Shaping an antibody interface against PF0239

The starting design is an antibody Fv that sits across a patch of helices and loops on the UPF0147 protein PF0239 from Pyrococcus furiosus. VH lies against the helices, while VL reaches the neighbouring loops and the start of one helix.

Target sequence: MIVEVVVMTNIEERINQIIQVLREQVVQDTAVPRNIRRAAEQAIEALQNKEKEPAVRAADAIAILEEISEDPNMPLHTRTIIWEVLGALEQIK

Starting design: VH: QVQLVQSGAEVKKPGSSVKVSCKASGGTFNRYSIHWVRQAPGQGLEWMGEIVMSFLITDYNQRFKGRVTITADESTSTAYMELSSLRSEDTAVYYCARADKDEDDDIIDIWGQGTLVTVSS VL: DIVMTQTPLSLSVTPGQPASISCRSSQSLLGSDGKNYLHWYLQKPGQSPQLLIYEASNRFSGVPDRFSGSGSGTDFTLKISRVEAEDVGVYYCMQYAYAPYTFGQGTKLEIK

The predicted pose of the binder on its target:
Amino acid sequence: MIVEVVVMTNIEERINQIIQVLREQVVQDTAVPRNIRRAAEQAIEALQNKEKEPAVRAADAIAILEEISEDPNMPLHTRTIIWEVLGALEQIK
Amino acid sequence: QVQLVQSGAEVKKPGSSVKVSCKASGGTFNRYSIHWVRQAPGQGLEWMGEIVMSFLITDYNQRFKGRVTITADESTSTAYMELSSLRSEDTAVYYCARADKDEDDDIIDIWGQGTLVTVSS
Amino acid sequence: DIVMTQTPLSLSVTPGQPASISCRSSQSLLGSDGKNYLHWYLQKPGQSPQLLIYEASNRFSGVPDRFSGSGSGTDFTLKISRVEAEDVGVYYCMQYAYAPYTFGQGTKLEIK
Repeated sequence: MIVEVVVMTNIEERINQIIQVLREQVVQDTAVPRNIRRAAEQAIEALQNKEKEPAVRAADAIAILEEISEDPNMPLHTRTIIWEVLGALEQIK
Repeated sequence: QVQLVQSGAEVKKPGSSVKVSCKASGGTFNRYSIHWVRQAPGQGLEWMGEIVMSFLITDYNQRFKGRVTITADESTSTAYMELSSLRSEDTAVYYCARADKDEDDDIIDIWGQGTLVTVSS
Repeated sequence: DIVMTQTPLSLSVTPGQPASISCRSSQSLLGSDGKNYLHWYLQKPGQSPQLLIYEASNRFSGVPDRFSGSGSGTDFTLKISRVEAEDVGVYYCMQYAYAPYTFGQGTKLEIK
């Protein structure tokens, strides 16, 4: 008897956690201006692209978020979130 | 050539709910936001919320929080807006809207024909 | 919420004359990307809104060149160089810089 246990990979679980942070703390934050919310949406889309390997998805998301990382209109609490997300993405290889 | 076709007019009693559909034809659906905007008779436009189709994330105008639910069915290219606990003040034409082009989701140029919802005793 | 204030709320214009509509926002709509997050719409009698001007100053495809938009930050203007009968309706500015997206009160344009 073959028992198949669907185990989410550590990498995919980490990507899903990053997506949830971007969704809940950037996209849905009314204090965040649209250009930053757009970048977060594009980063989420890149991370969800199952046609690419996790490391490629992470690299694409990093490139998107770095473009807005120095935005002067970014709220201070959002800057901390983006900084932490970038750090987490860099750990995905 | 994308068109948004909405469900027909409805008459509802106070305290009930209404669910308006918005079907896209002639294009892809999975990369766009669908916005919902209402207009009470003789009044201006009021944004109700949006759903981002690629990951089904909703954002609501806080005026409607707790009463509005926006959903979508990607397989049928249809978005839905449900408004609960209807009051007479909810009598309005309800529009859905989106961008026509894949590259710029913020140029919102495609509007449905509108759905009149009348709430009366 | 960002408050969008339109003036005037009503215009009555002789055909061939210019018209100008002002839209003021309670905070800046200029993004750090250099875009002004403001659209102008026209709602003709009995119709859905139609896009006229996007990002404050860009005329949408198919819109006559007598329509122009200008302004930046908090002050925006829609101009019609020569009003025609088909221009009747209600004009709205809309901001999309911050959620919730908000519209001005509308400016009703009539022919006299």

Residues are numbered sequentially along each chain, and binder residues are marked VH or VL. The patch centres on the target's positively charged Arg34, Arg37 and Arg38. VH Asp106 forms salt bridges with Arg34 and Arg38, and the backbone of VL Ala97 hydrogen bonds to Arg34 and Arg37. On one side, VL Tyr98 rests on the target loop of Ala31, Val32 and Pro33. On the other, VH Phe55 lies against target Glu41 and Ile44. Every structure and outcome here is a computational prediction, with no laboratory measurement behind it.

What happens on changing VH isoleucine 57 to tyrosine in CDR-H2 and VL alanine 99 to threonine in CDR-L3? The pair is predicted to strengthen binding. VH Ile57 leans on target Arg23, and the larger tyrosine extends that contact to Val27 and Gln28. VL Thr99, like the alanine, only grazes target Thr30 and Arg37. The ring's wider coverage is a plausible reason for the gain, though the swaps are not tested separately. This variant becomes the working design.

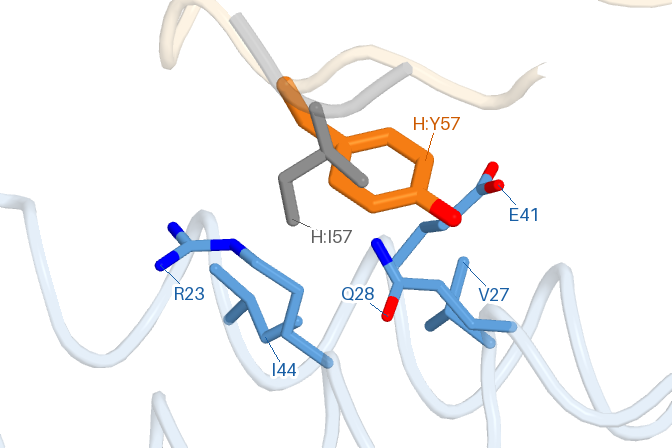
VH isoleucine 57 to tyrosine near target Arg23, Val27 and Gln28, with the old side chain in gray, the new one in orange and target residues in blue. Throughout, dashed lines are the polar contacts of just the one model drawn; a bond that most other predictions lack is treated as absent in the text.

What about VH aspartate 105 to isoleucine in CDR-H3, with VL threonine 99 to leucine? Computed binding goes up. VH Asp105 pairs with target Arg34 and Arg38 but also sits near the like charge of Glu41. Isoleucine gives up both the attraction and the repulsion, and lies against Arg38. VL Leu99 settles onto target Thr30 and Arg37, which threonine hardly reaches. Arginine has a long hydrocarbon stem, so nonpolar partners may suit these spots. Both swaps are carried forward.

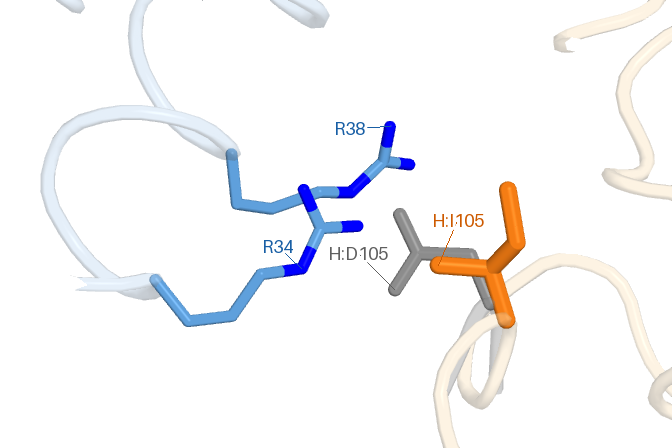
VH aspartate 105 to isoleucine, with target Arg34 and Arg38.

How does the working design respond to VH tyrosine 57 to isoleucine plus VL leucine 99 to alanine? The modelled interaction gets much weaker. Both positions return to their starting residues, removing the ring against target Arg23, Val27 and Gln28 and the leucine against Thr30 and Arg37. The antibody can no longer be placed reliably, so its new contacts are unknown. Neither swap is kept.

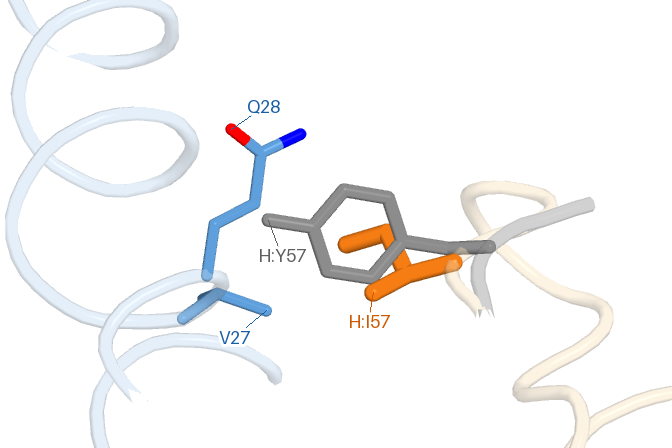
VH tyrosine 57 to isoleucine near target Val27 and Gln28, with the old binder laid onto the new pose.

What comes of VH tyrosine 57 to valine, alongside VH glutamate 103 to serine in CDR-H3? Predicted binding stays about the same. Valine still meets target Arg23 and Gln28, though it misses Val27, and VH position 103 has no lasting contact with either side chain. A small branched residue can evidently serve at VH 57, which hints that losing VL Leu99 matters more in the previous variant. The working design stays as it is.

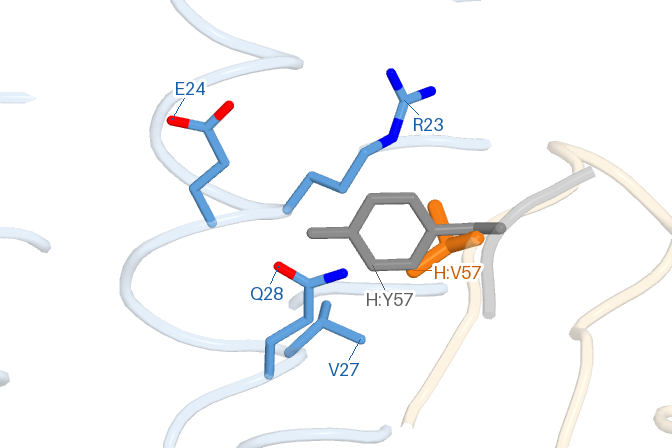
VH tyrosine 57 to valine, with target Arg23, Glu24, Val27 and Gln28.

In CDR-L1, what is the effect of VL glycine 31 to leucine and VL tyrosine 37 to tryptophan? Together they are predicted to impair binding severely. The glycine only brushes target Asn73, whereas leucine presses on Pro33, Arg34 and Asn35. Tryptophan keeps the tyrosine's contact with Arg34 but loses Asn35. Meanwhile, VH Ile105 and VH Asp106 lose their packing against the target arginines. The added bulk may disturb how the CDRs share the space around Arg34, and the variant is dropped.

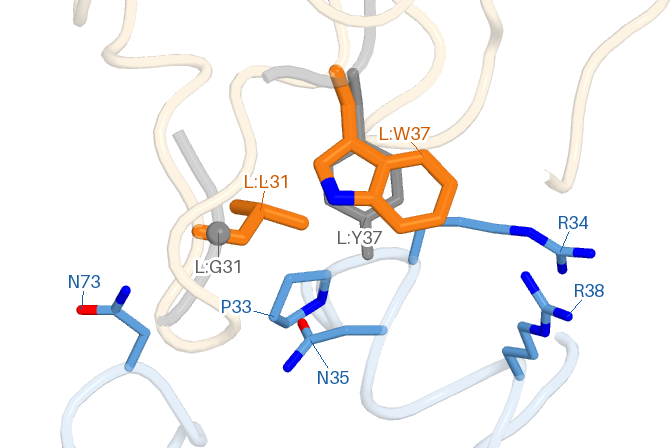
VL glycine 31 to leucine and VL tyrosine 37 to tryptophan, with target Pro33, Arg34, Asn35, Arg38 and Asn73.

What does VL tyrosine 98 to glutamine, in CDR-L3, do alone? Computed binding goes down sharply. The tyrosine covers target Ala31, Val32 and Pro33, while glutamine makes only glancing contact with Pro33. The antibody shifts, and VH Tyr57 leaves target Arg23. A flat aromatic ring is a good partner for proline and small nonpolar residues, and a flexible amide probably cannot anchor this loop in the same way. The tyrosine stays.

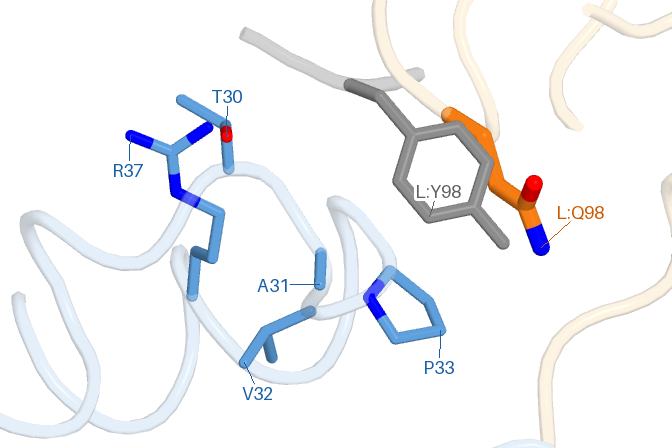
VL tyrosine 98 to glutamine, beside target Thr30, Ala31, Val32 and Pro33.

And VL tyrosine 98 to tryptophan, combined with VH aspartate 106 to glutamine in CDR-H3? This variant is predicted to weaken binding greatly. Glutamine lacks the charge that pairs with target Arg34, and tryptophan is bulkier than the ring that covers Ala31 through Pro33. No dependable arrangement of the complex emerges, so contacts cannot show which swap does the harm. Both are set aside.

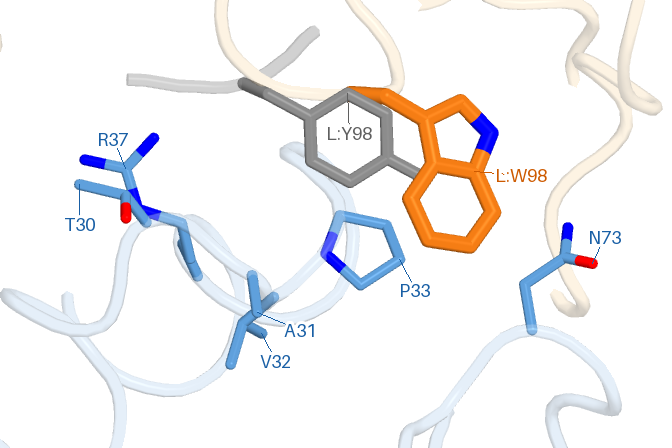
VL tyrosine 98 to tryptophan, with target Ala31, Val32, Pro33 and Arg37.

What follows from VH phenylalanine 55 to tryptophan in CDR-H2, with VL tyrosine 37 to threonine? The modelled interaction gets weaker. Phenylalanine lies on target Glu41, Ile44 and Glu45. Tryptophan hydrogen bonds to Glu45 and reaches Gln48, but leaves Glu41 and Ile44. The short VL Thr37 scarcely reaches target Arg34 and misses Asn35. Lost packing at either site could account for the decline, and the working design is unchanged.

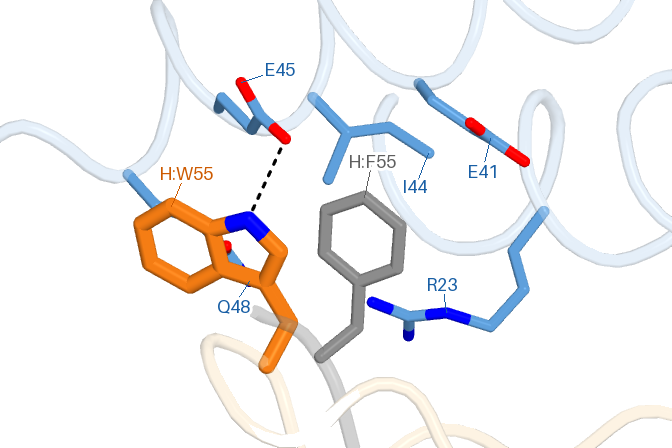
VH phenylalanine 55 to tryptophan, with target Glu41, Ile44, Glu45 and Gln48.

How does VH phenylalanine 55 to isoleucine fare? It is predicted to improve binding. Isoleucine keeps target Glu41 and Ile44, trades Glu45 for Val27, and adds a backbone hydrogen bond to Arg23, although VH Thr58 loses its backbone bond to target Gln28. This swap is made alone, so it earns the credit. A compact, branched side chain seems to fit the nonpolar surface of Val27 and Ile44 better than a ring does. VH Ile55 joins the working design.

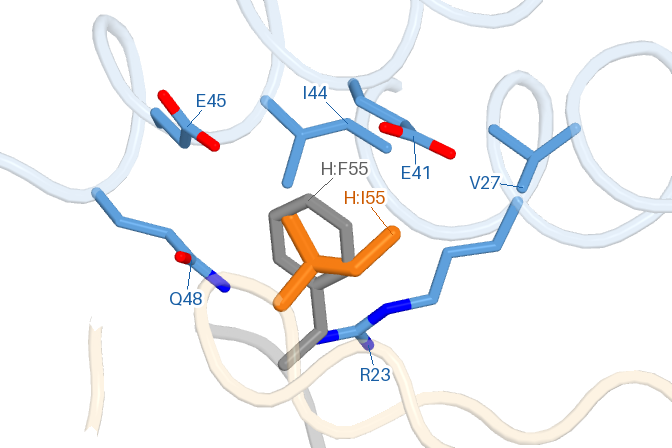
VH phenylalanine 55 to isoleucine, with target Arg23, Val27, Glu41, Ile44 and Glu45.

What if the swaps are VH aspartate 106 to tyrosine and VL leucine 99 to alanine? Computed binding falls steeply. Tyrosine rests against target Arg34 but cannot replace the salt bridge. Alanine loses the leucine's contact with target Gln28 and only skims Thr30 and Arg37. New salt bridges from VH Glu50 and VH Asp59 to Arg37 do not make up the difference. Either loss may be responsible, and neither swap is retained.

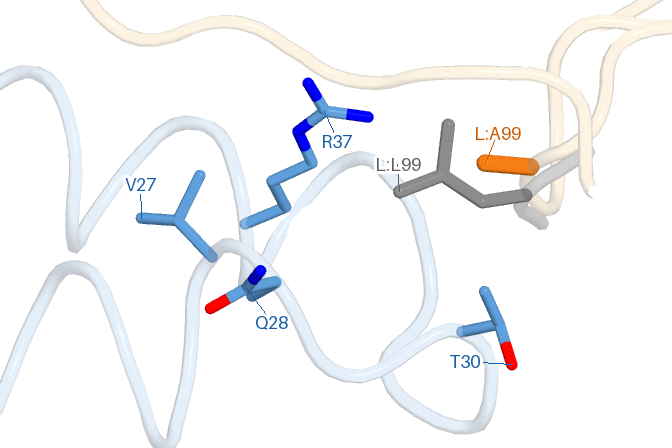
VL leucine 99 to alanine, with target Val27, Gln28, Thr30 and Arg37.

Where do VH isoleucine 105 to tryptophan and, in CDR-L1, VL serine 32 to leucine lead? They are predicted to weaken binding. Tryptophan spreads from target Arg38 onto Glu41 and Gln42. Leucine meets target Asp71, Pro72 and Asn73, but has no hydroxyl to make the serine's hydrogen bonds to Asn35 and Asp71. Extra nonpolar contact may be a poor trade on such polar surfaces, though the two effects cannot be separated. The variant is not adopted.

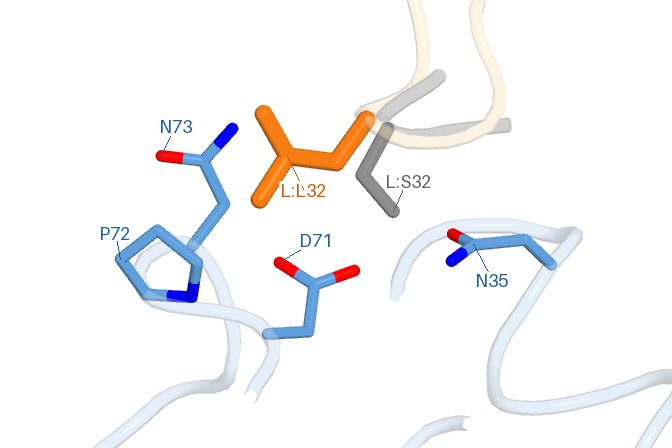
VL serine 32 to leucine, with target Asn35, Asp71, Pro72 and Asn73.

What is the result of VH aspartate 106 to glutamate? The modelled interaction weakens. The salt bridge to target Arg34 survives, but VH Ile105 comes off Arg38, and VH Lys101 pairs with target Glu41 while approaching the like charge of Arg34. Glutamate is one carbon longer, so keeping the bridge may require CDR-H3 to rearrange. Length appears to matter as well as charge, and the aspartate remains.

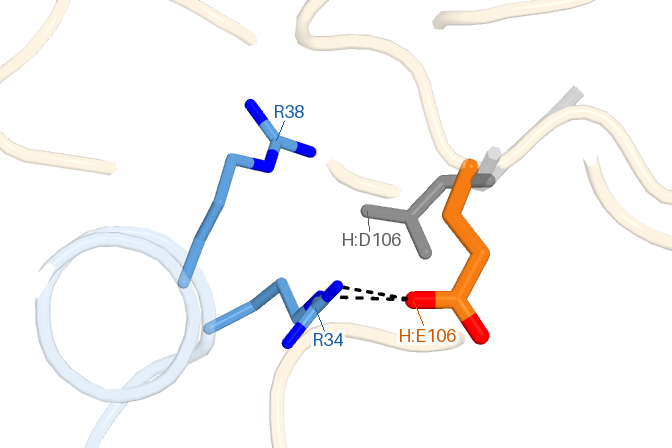
VH aspartate 106 to glutamate, with target Arg34 and Arg38.

How about VH isoleucine 55 to asparagine together with VH isoleucine 105 to glutamate? Computed binding goes down. Asparagine gives up target Arg23, Val27, Glu41 and Ile44 for a faint touch on Gln48. VH Glu105 exchanges packing on target Arg38 for a salt bridge with Arg34, and sits near the negative Glu41 much as the original aspartate does. Both sites may prefer nonpolar residues, though this pair cannot establish that for each. The isoleucines stay.

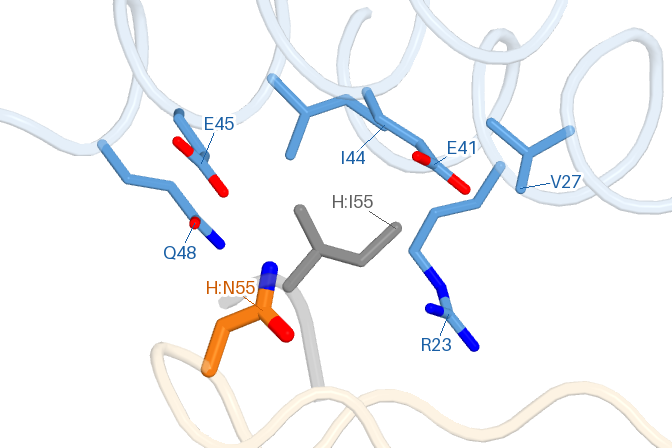
VH isoleucine 55 to asparagine, with target Arg23, Val27, Glu41, Ile44 and Gln48.

What does VL alanine 97 to leucine do in CDR-L3? The modelled interaction is essentially unchanged. The hydrogen bonds to target Arg34 and Arg37 persist, as they come from the binder's backbone and do not use its side chain. Leucine adds contact with target Pro33 to no clear benefit, so the working design keeps alanine.

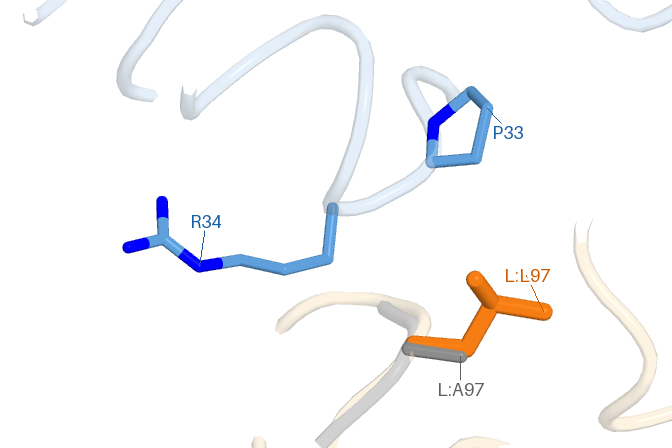
VL alanine 97 to leucine, with target Pro33 and Arg34.

In CDR-H2, what happens with VH serine 54 to asparagine and VH tyrosine 57 to valine? Computed binding holds about level. Asparagine touches and hydrogen bonds to target Glu45, just as serine does. Valine still lies against target Arg23 and Gln28 but loses the tyrosine's hydrogen bond to Gln28. The backbone of VH Thr58 regains its own bond there, which may compensate. Neither swap is carried forward.

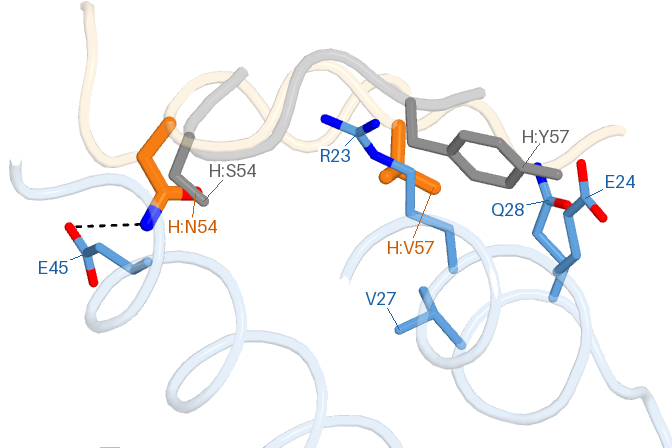
VH tyrosine 57 to valine and VH serine 54 to asparagine, with target Arg23, Val27, Gln28 and Glu45.

And VL leucine 30 to serine, in CDR-L1? It is predicted to leave binding much as it is. Either side chain only just reaches target Asn73, suggesting that this position at the rim contributes little. The leucine is left in place.

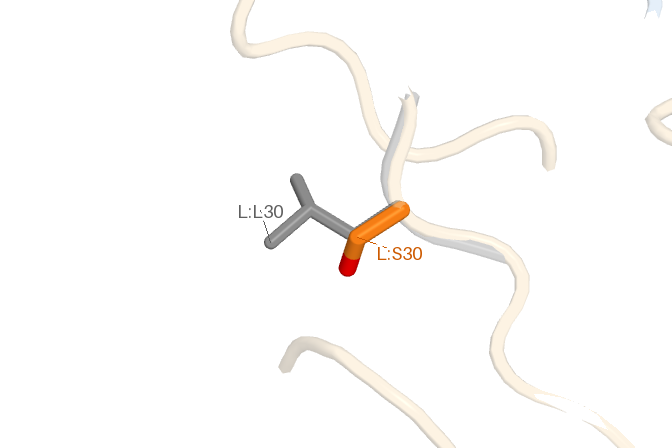
VL leucine 30 to serine, with no target residue close enough to be drawn.

What comes of VL glycine 31 to threonine with VL tyrosine 98 to glutamate? The modelled interaction gets far weaker. One swap adds a branched side chain where glycine grazes target Asn73, and the other puts a charge in place of the ring on Ala31, Val32 and Pro33. The resulting complex is too uncertain to read for contacts. Losing the ring fits the earlier glutamine result, but the threonine may contribute too. Both are discarded.

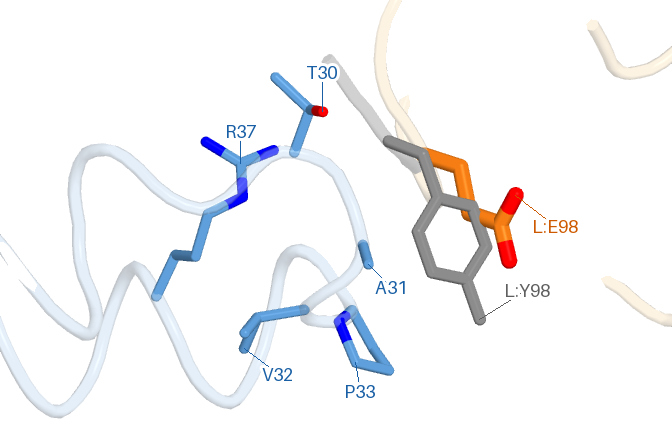
VL tyrosine 98 to glutamate, with target Thr30, Ala31, Val32, Pro33 and Arg37.

The best design in the series differs from the start by VH Ile55, VH Tyr57, VH Ile105 and VL Leu99. Its interface is modelled with confidence, and its predicted binding is much stronger than that of the starting design.

Final design: VH: QVQLVQSGAEVKKPGSSVKVSCKASGGTFNRYSIHWVRQAPGQGLEWMGEIVMSILYTDYNQRFKGRVTITADESTSTAYMELSSLRSEDTAVYYCARADKDEDIDIIDIWGQGTLVTVSS VL: DIVMTQTPLSLSVTPGQPASISCRSSQSLLGSDGKNYLHWYLQKPGQSPQLLIYEASNRFSGVPDRFSGSGSGTDFTLKISRVEAEDVGVYYCMQYAYLPYTFGQGTKLEIK

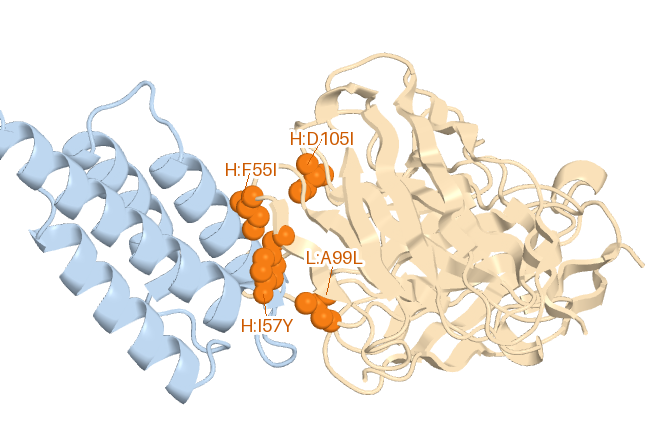
The whole final complex, with the target in pale blue, the binder in pale orange and side chains that differ from the start as orange spheres.

Against this target, the predictions favor well-fitted nonpolar side chains around precise polar contacts. They favor tyrosine at VL 98 over the target's Ala31 to Pro33 loop, leucine at VL 99 against Gln28, Thr30 and Arg37, and isoleucine at VH 55 against Val27, Glu41 and Ile44. Among the target arginines, Arg34 is best met by a short aspartate at VH 106, while Arg38 accepts isoleucine at VH 105. The support for VH Ile105 and VL Leu99 comes only from paired swaps, as does the case for keeping the hydrogen bonding VL Ser32 and the ring of VL Tyr37.

The predictions leave more freedom at VH 57, where valine does about as well as tyrosine, at VH 54, where serine or asparagine supplies the hydrogen bond, and at VL 97, which works through its backbone. They disfavor replacing VL Tyr98, shrinking VL Leu99, lengthening or neutralizing VH Asp106, and adding bulk to CDR-L1 near target Arg34 and Asn35. Although the patch is rich in arginine, they also lean against an acid at VH 105, where it sits beside the target's own Glu41.